The target is a pyridoxamine 5'-phosphate oxidase N-terminal domain-containing protein from Actinomycetes.

Target sequence: MTIPDSHRDLLERPLFGHLAQLRPDGRLQSNPVWFRWDGTHLRLTTTSDRQKGRNAVADPRVALSVHDPDQPYRYLEVRGEVEAIEPDPDGAFFDVLARRYQLPYDGLPDAPRRVVLVIAPHSASWQ

Starting nanobody, numbered sequentially along the chain: DVQLVESGGGLVQPGGSLRLSCAASGFSLDDYNTGWFRQAPGKEREFIGAIYTIIGLTYYAISERGRFTISRDNSKNTLYLQMNSLRPEDTAVYYCAALNAAGIHIYRPEAVDYWGQGTLVTVSS

Structure prediction before any mutation:
Amino acid sequence: MTIPDSHRDLLERPLFGHLAQLRPDGRLQSNPVWFRWDGTHLRLTTTSDRQKGRNAVADPRVALSVHDPDQPYRYLEVRGEVEAIEPDPDGAFFDVLARRYQLPYDGLPDAPRRVVLVIAPHSASWQ
Amino acid sequence: DVQLVESGGGLVQPGGSLRLSCAASGFSLDDYNTGWFRQAPGKEREFIGAIYTIIGLTYYAISERGRFTISRDNSKNTLYLQMNSLRPEDTAVYYCAALNAAGIHIYRPEAVDYWGQGTLVTVSS
């Protein structure tokens, strides 16, 4: 799977992505998320009691769409699967994302419930 | 060192109930997703369902909803499968399975880290 060099910045810049999943009943769900791209995987933060984990267990397929806010017709869509749900009990990955998206925060009471969705991409579309 | 040992299989009449146990040793159930498969004669292993530990979710394959219940007792480090309203087509060897808690693909037999040896369930008049 190859992300085009022309659009790689859309994963590297701290832009909001729109994550699409299937719900357990097969209906669509789409919402904005923080994410990080490490060159191989996309990673998201959520909590263990939220819908994103339940969706992934029922159907691991995902798509993430990121558009360029400075060039609104320019976008990258990455399609893949959630391959892992990892604990983040100290909130270390949440902190990585909070710094990346410049959100100041004071304490993280939900840290024991924090998890990371690890997404393995397998295809992309772009304009 | 890691073992999963199923027990509780046997002969049961149609319409009956049976509870299978899977005792884990060498690891804690809290560190794994755990679930059940079955294999009828001449067929592939079929996923029944699993407990996803990190998200606290019990997931069932669609064909088994309503008749089967998966649970566990962490104090005994034991996974259970309660089977109700049993039918002759439920006759199979039942296996418990474990996959590290971060992995979500326990429903794929090739992804499973550890298997039990199986316990035979026969549903017959």

Every structure and effect described here comes from comparing computed models, and none is measured.

## Mutant 1: R108F

The swap R108F puts phenylalanine in place of the binder's Arg108, a CDR3 residue that forms a salt bridge with the target's Glu81. The binder bearing it is predicted to engage the target far less tightly than the starting design, which remains the incumbent. The mutant cannot be placed reliably on the target, plausibly because a neutral ring offers the carboxylate no countercharge.

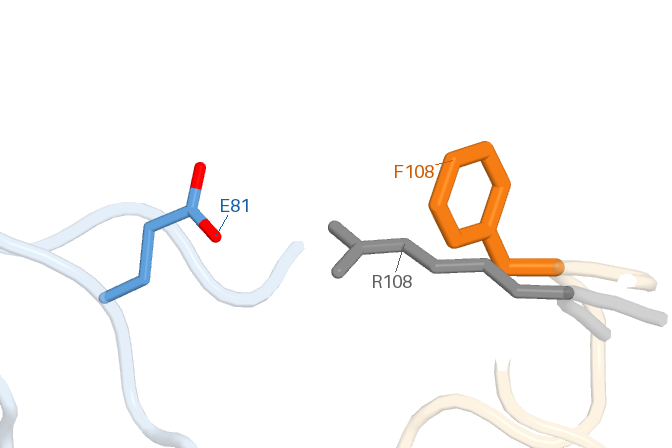
R108F beside target Glu81, with the old side chain in gray, the new one in orange and the target in blue. The close-ups each come from a single predicted structure, whose polar contacts are dashed; a bond that most other predictions lack is treated as absent in the text.

## Mutant 2: A102G

Ala102, in CDR3, makes a backbone-to-backbone hydrogen bond with Ile85 on a target strand, and A102G removes its methyl group. In this mutant, the modelled interaction is greatly weakened, and alanine stays. No dependable binding geometry emerges. Glycine retains the atoms needed for the bond, but its flexibility may make the loop harder to hold in position.

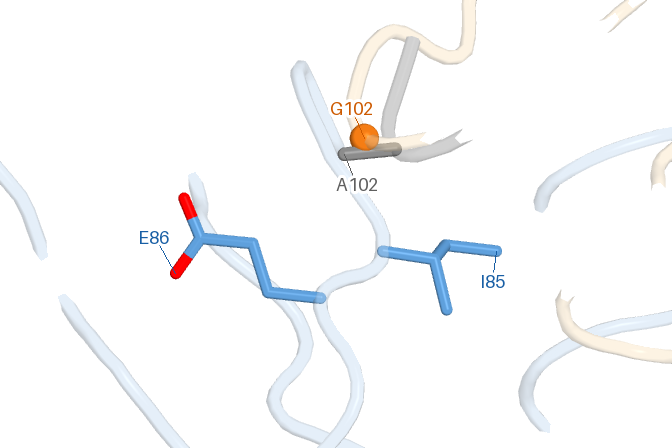
A102G with target Ile85 and Glu86.

## Mutant 3: A101W

The neighbouring binder residue, Ala101, only grazes target Ile85, and A101W replaces it with tryptophan. Predicted affinity turns out much lower, so the swap is dropped. The arrangement of the complex becomes uncertain. A light contact need not mean spare room, and the indole may crowd either the target or its own loop.

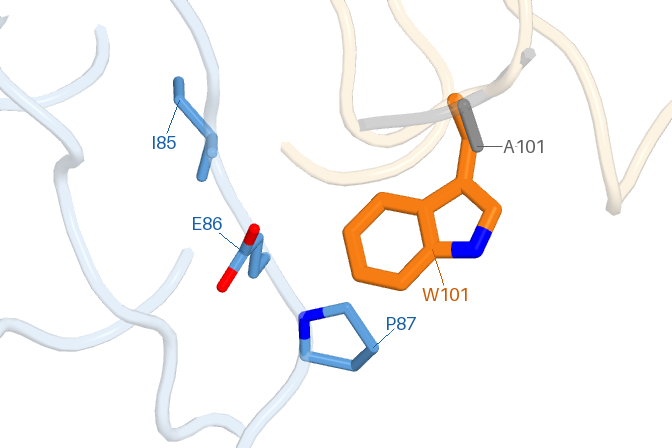
A101W with target Ile85, Glu86 and Pro87.

## Mutant 4: R108Y

R108Y substitutes tyrosine for the binder arginine that pairs with target Glu81. The computed change in binding is a large decrease, and the incumbent stands. As with phenylalanine, the binder finds no convincing placement. Tyrosine's hydroxyl can donate a hydrogen bond, but on a rigid ring it seems a poor substitute for a flexible, charged side chain.

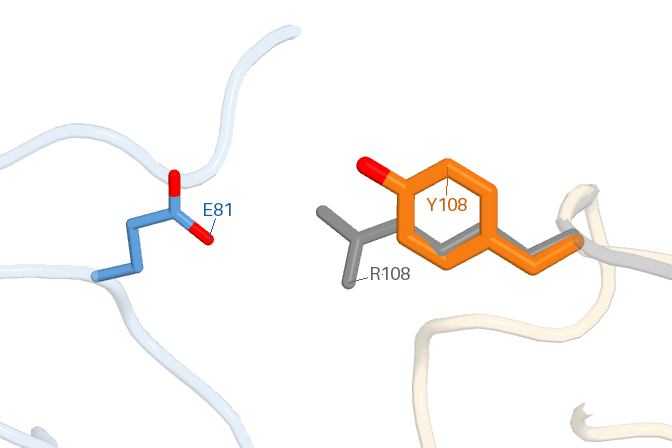
R108Y with target Glu81.

## Mutant 5: R108Q

R108Q exchanges the same partner of target Glu81 for glutamine, which is polar and uncharged. This swap weakens predicted affinity, and arginine is kept. The loss is smaller than with the aromatic residues, although the bound geometry is again unresolved. All three replacements lack a positive charge, which suggests that the salt bridge itself matters.

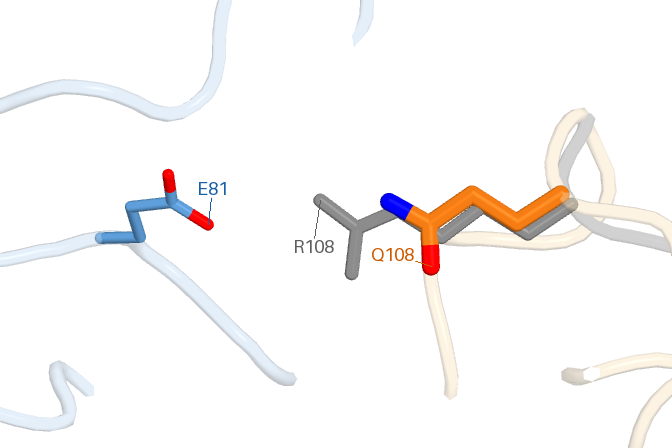
R108Q with target Glu81.

## Mutant 6: I54H

In CDR2, I54H introduces histidine where Ile54 rests against target Ile85 and Pro87. The binder bearing I54H is expected to hold the target far less tightly than the incumbent does, and is set aside. Its position is too uncertain for contacts to be assigned. A flat, polar imidazole probably matches this aliphatic patch poorly.

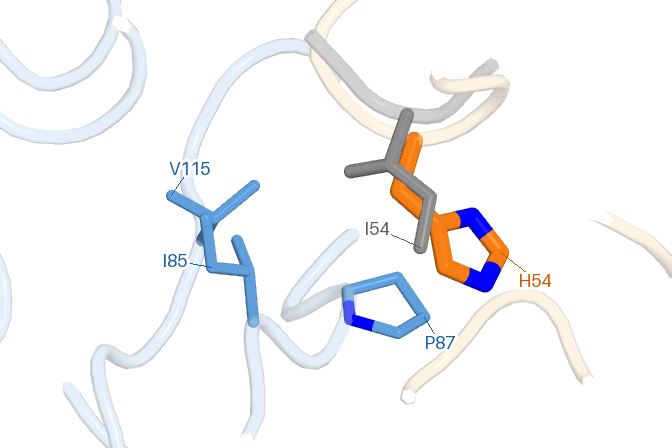
I54H with target Ile85, Pro87 and Val115.

## Mutant 7: I54V

I54V shortens by one carbon the binder isoleucine that lies against target Ile85 and Pro87. In this mutant, the predicted interaction is essentially preserved, and the incumbent keeps its place. Valine still meets Pro87 but no longer reaches Ile85. Taken with the histidine result, this suggests that aliphatic character matters more here than exact length.

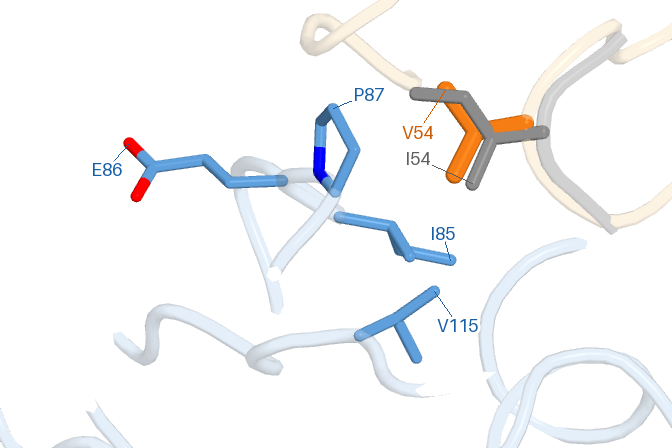
I54V with target Ile85, Glu86, Pro87 and Val115.

## Mutant 8: H105V

His105 of CDR3 sits against the target's loop residue Pro60 and strand residue Glu83, and H105V changes it to valine. Computed affinity turns out far lower, so histidine is retained. The model yields no trustworthy complex. Valine may be too short to span the two target segments, and its side chain cannot form hydrogen bonds.

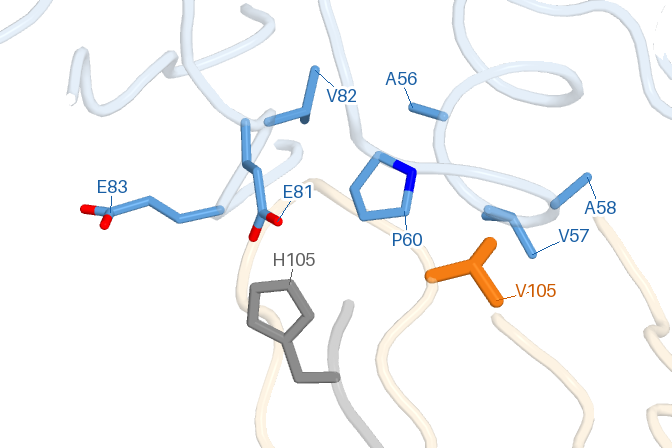
H105V laid onto the earlier design's pose, with target Ala56, Val57, Ala58, Pro60, Glu81, Val82 and Glu83.

## Mutant 9: Y52L

Y52L places leucine at the CDR2 position where Tyr52 leans on Val57 of a target helix. Predicted binding shows a large decrease, and the incumbent is unchanged. The mutant has no well-defined position on the target. Since leucine is also hydrophobic, the site may depend on the breadth or reach of the tyrosine ring.

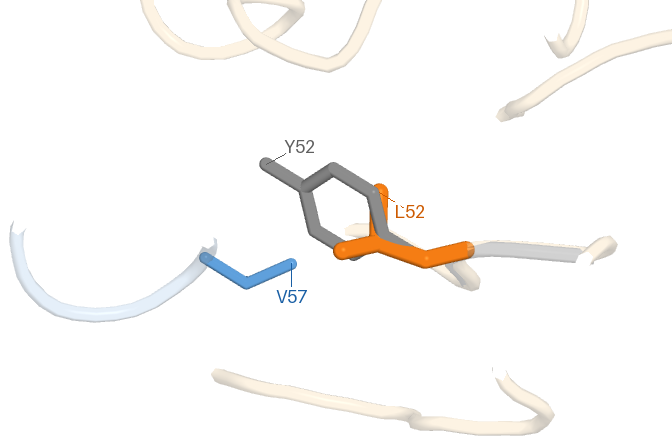
Y52L laid onto the earlier design's pose, with target Val57.

## Mutant 10: L57I

The binder's Leu57, in CDR2, contacts Arg54 and Val57 of the target helix, and L57I moves its branch point nearer the backbone. The swap leaves predicted affinity about as it is, and leucine stays. Isoleucine keeps the contact with target Arg54 and loses that with Val57, which may matter little because other CDR2 residues cover that valine in the incumbent.

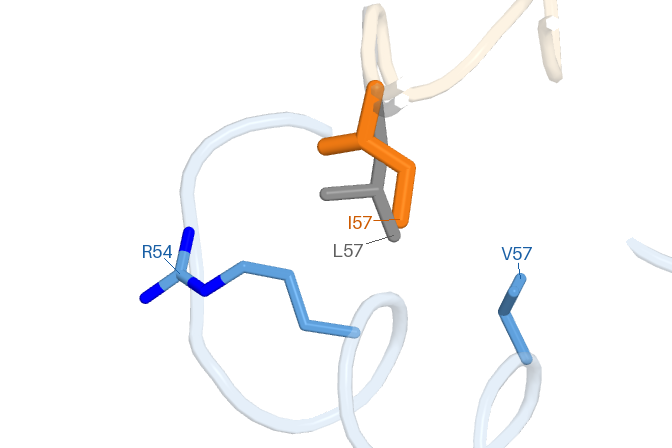
L57I with target Arg54 and Val57.

## Mutant 11: A102L

A102L installs leucine at binder Ala102, whose backbone is hydrogen-bonded to that of target Ile85. The resulting binder is predicted to engage the target much less tightly than the incumbent, and is not kept. No reliable bound structure is obtained. Leucine may project too far for the two backbones to approach each other closely.

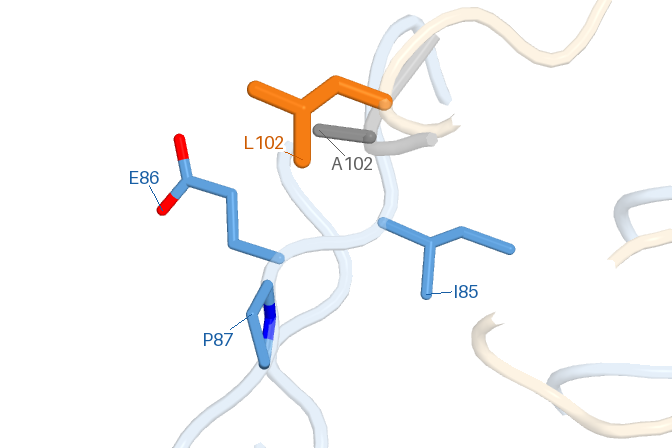
A102L with target Ile85, Glu86 and Pro87.

## Mutant 12: A102V

A102V gives the same backbone partner of target Ile85 a valine side chain. In this mutant, the modelled interaction is strengthened, and it becomes the incumbent. Val102 preserves the hydrogen bond and adds packing against target Glu86. Branching at the beta carbon favors an extended backbone, so valine may steady the pairing while avoiding both the looseness of glycine and the length of leucine.

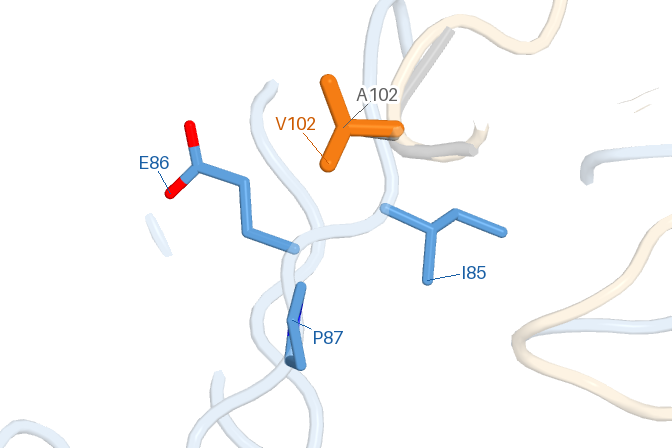
A102V with target Ile85, Glu86 and Pro87.

## Mutant 13: A101M

With Val102 in place, A101M puts methionine where the binder's Ala101 brushes target Ile85. Predicted affinity turns out lower, and alanine remains. Methionine makes only the same marginal contact, so the contacts do not explain the loss. Together with the tryptophan result, it suggests that the loop accommodates extra bulk poorly here.

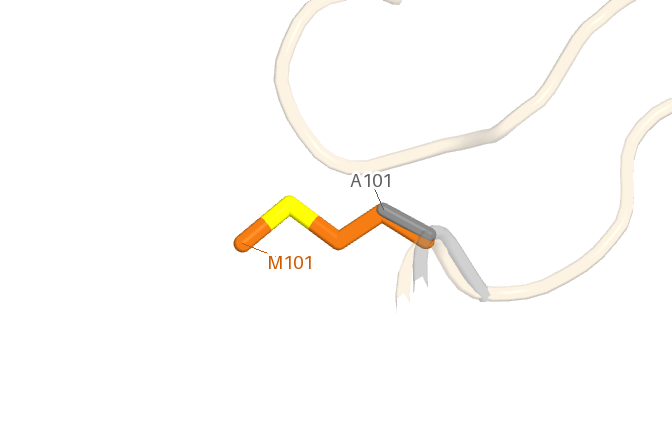
A101M, with no target residue close enough to be drawn.

## Mutant 14: G56N

G56N introduces asparagine at Gly56 of CDR2, which has no consistent contact with the target. The computed change in binding is an increase, and the swap joins A102V in the incumbent. Asn56 makes no lasting contact either. The gain may be indirect, perhaps through a steadier turn that positions the neighbouring binder residues Ile55 and Leu57.

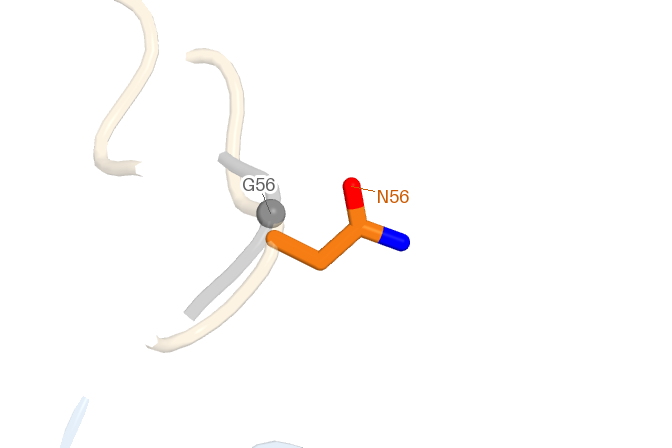
G56N, with no target residue near enough to be shown.

## Mutant 15: Y52R

Y52R replaces the binder tyrosine that covers target Val57 with arginine. This swap sharply weakens predicted affinity and is not carried forward. The binder's placement becomes doubtful, and a charged group probably suits the nonpolar valine poorly. That neither leucine nor arginine substitutes for tyrosine points to a role for the aromatic ring.

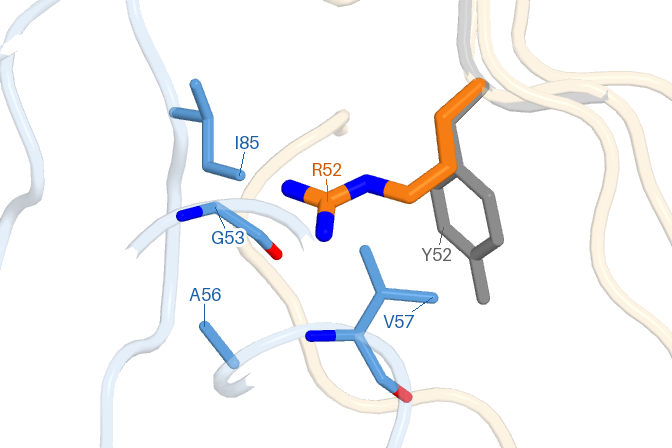
Y52R laid onto the earlier design's pose, with target Gly53, Ala56, Val57 and Ile85.

## Mutant 16: Y107R

Tyr107 of CDR3 makes only glancing contact with target Pro60, and Y107R changes it to arginine. The binder bearing Y107R is predicted to engage the target more tightly than the incumbent does, and replaces it. Arg107 forms a hydrogen bond to the backbone of target Val57. Carbonyl groups near the end of a helix often lack partners, and a long, positively charged donor seems well suited to reaching one.

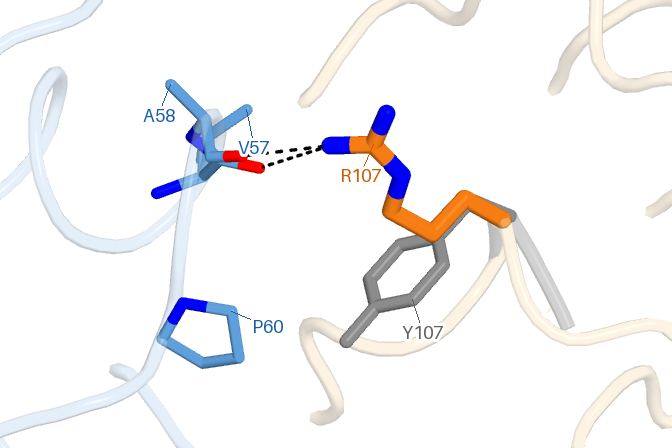
Y107R with target Val57, Ala58 and Pro60.

## The resulting design and the target's preferences

The best design of the series carries G56N, A102V and Y107R, and its predicted binding is far stronger than that of the start.

Final sequence: DVQLVESGGGLVQPGGSLRLSCAASGFSLDDYNTGWFRQAPGKEREFIGAIYTIINLTYYAISERGRFTISRDNSKNTLYLQMNSLRPEDTAVYYCAALNAVGIHIRRPEAVDYWGQGTLVTVSS

Its interface is modelled with confidence. Beyond the swapped positions, binder Ile55 now also touches target Gly53, and binder His105 forms a hydrogen bond to the backbone of target Val82. Binder Ile104 extends its packing to target Ala56 and Glu83 and pairs its backbone with the latter. These additions cannot be assigned to any single swap.

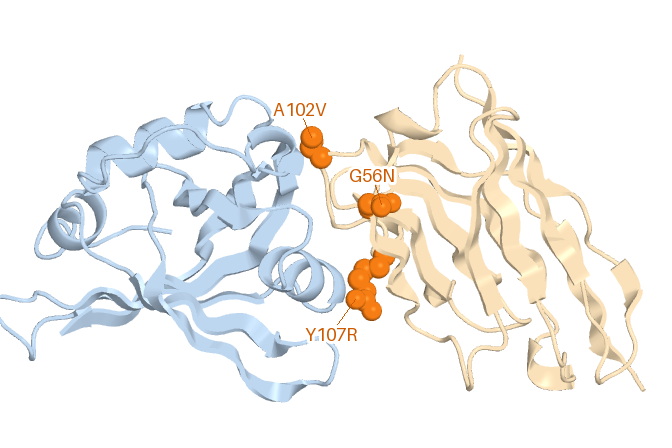
The whole final complex, with the target in pale blue, the binder in pale orange and the side chains that differ from the start as orange spheres.

In CDR2, the predictions favor a largely hydrophobic face. Tyr52, Leu57 and Tyr59 cover the target helix around Val57, while Ile54 and Ile55 meet the patch around target Ile85. Tyrosine is preferred at binder position 52, isoleucine or valine serves at 54, and leucine or isoleucine at 57. Asparagine is favored over glycine at 56 despite lacking a steady contact.

In CDR3, they favor backbone pairing with the target strand through Val102 and Ile104, a small residue at 101, and histidine at 105. Arginine is preferred at 107, where it reaches the backbone of target Val57, and at 108, opposite target Glu81. The roles of binder Ile55, Tyr59 and Ile104 rest on modelled contacts alone, since none is varied.

Within the binder, the predictions weigh against removing the charge at 108, adding bulk at 101, using glycine or leucine at 102, and placing valine at 105, histidine at 54, or leucine or arginine at 52.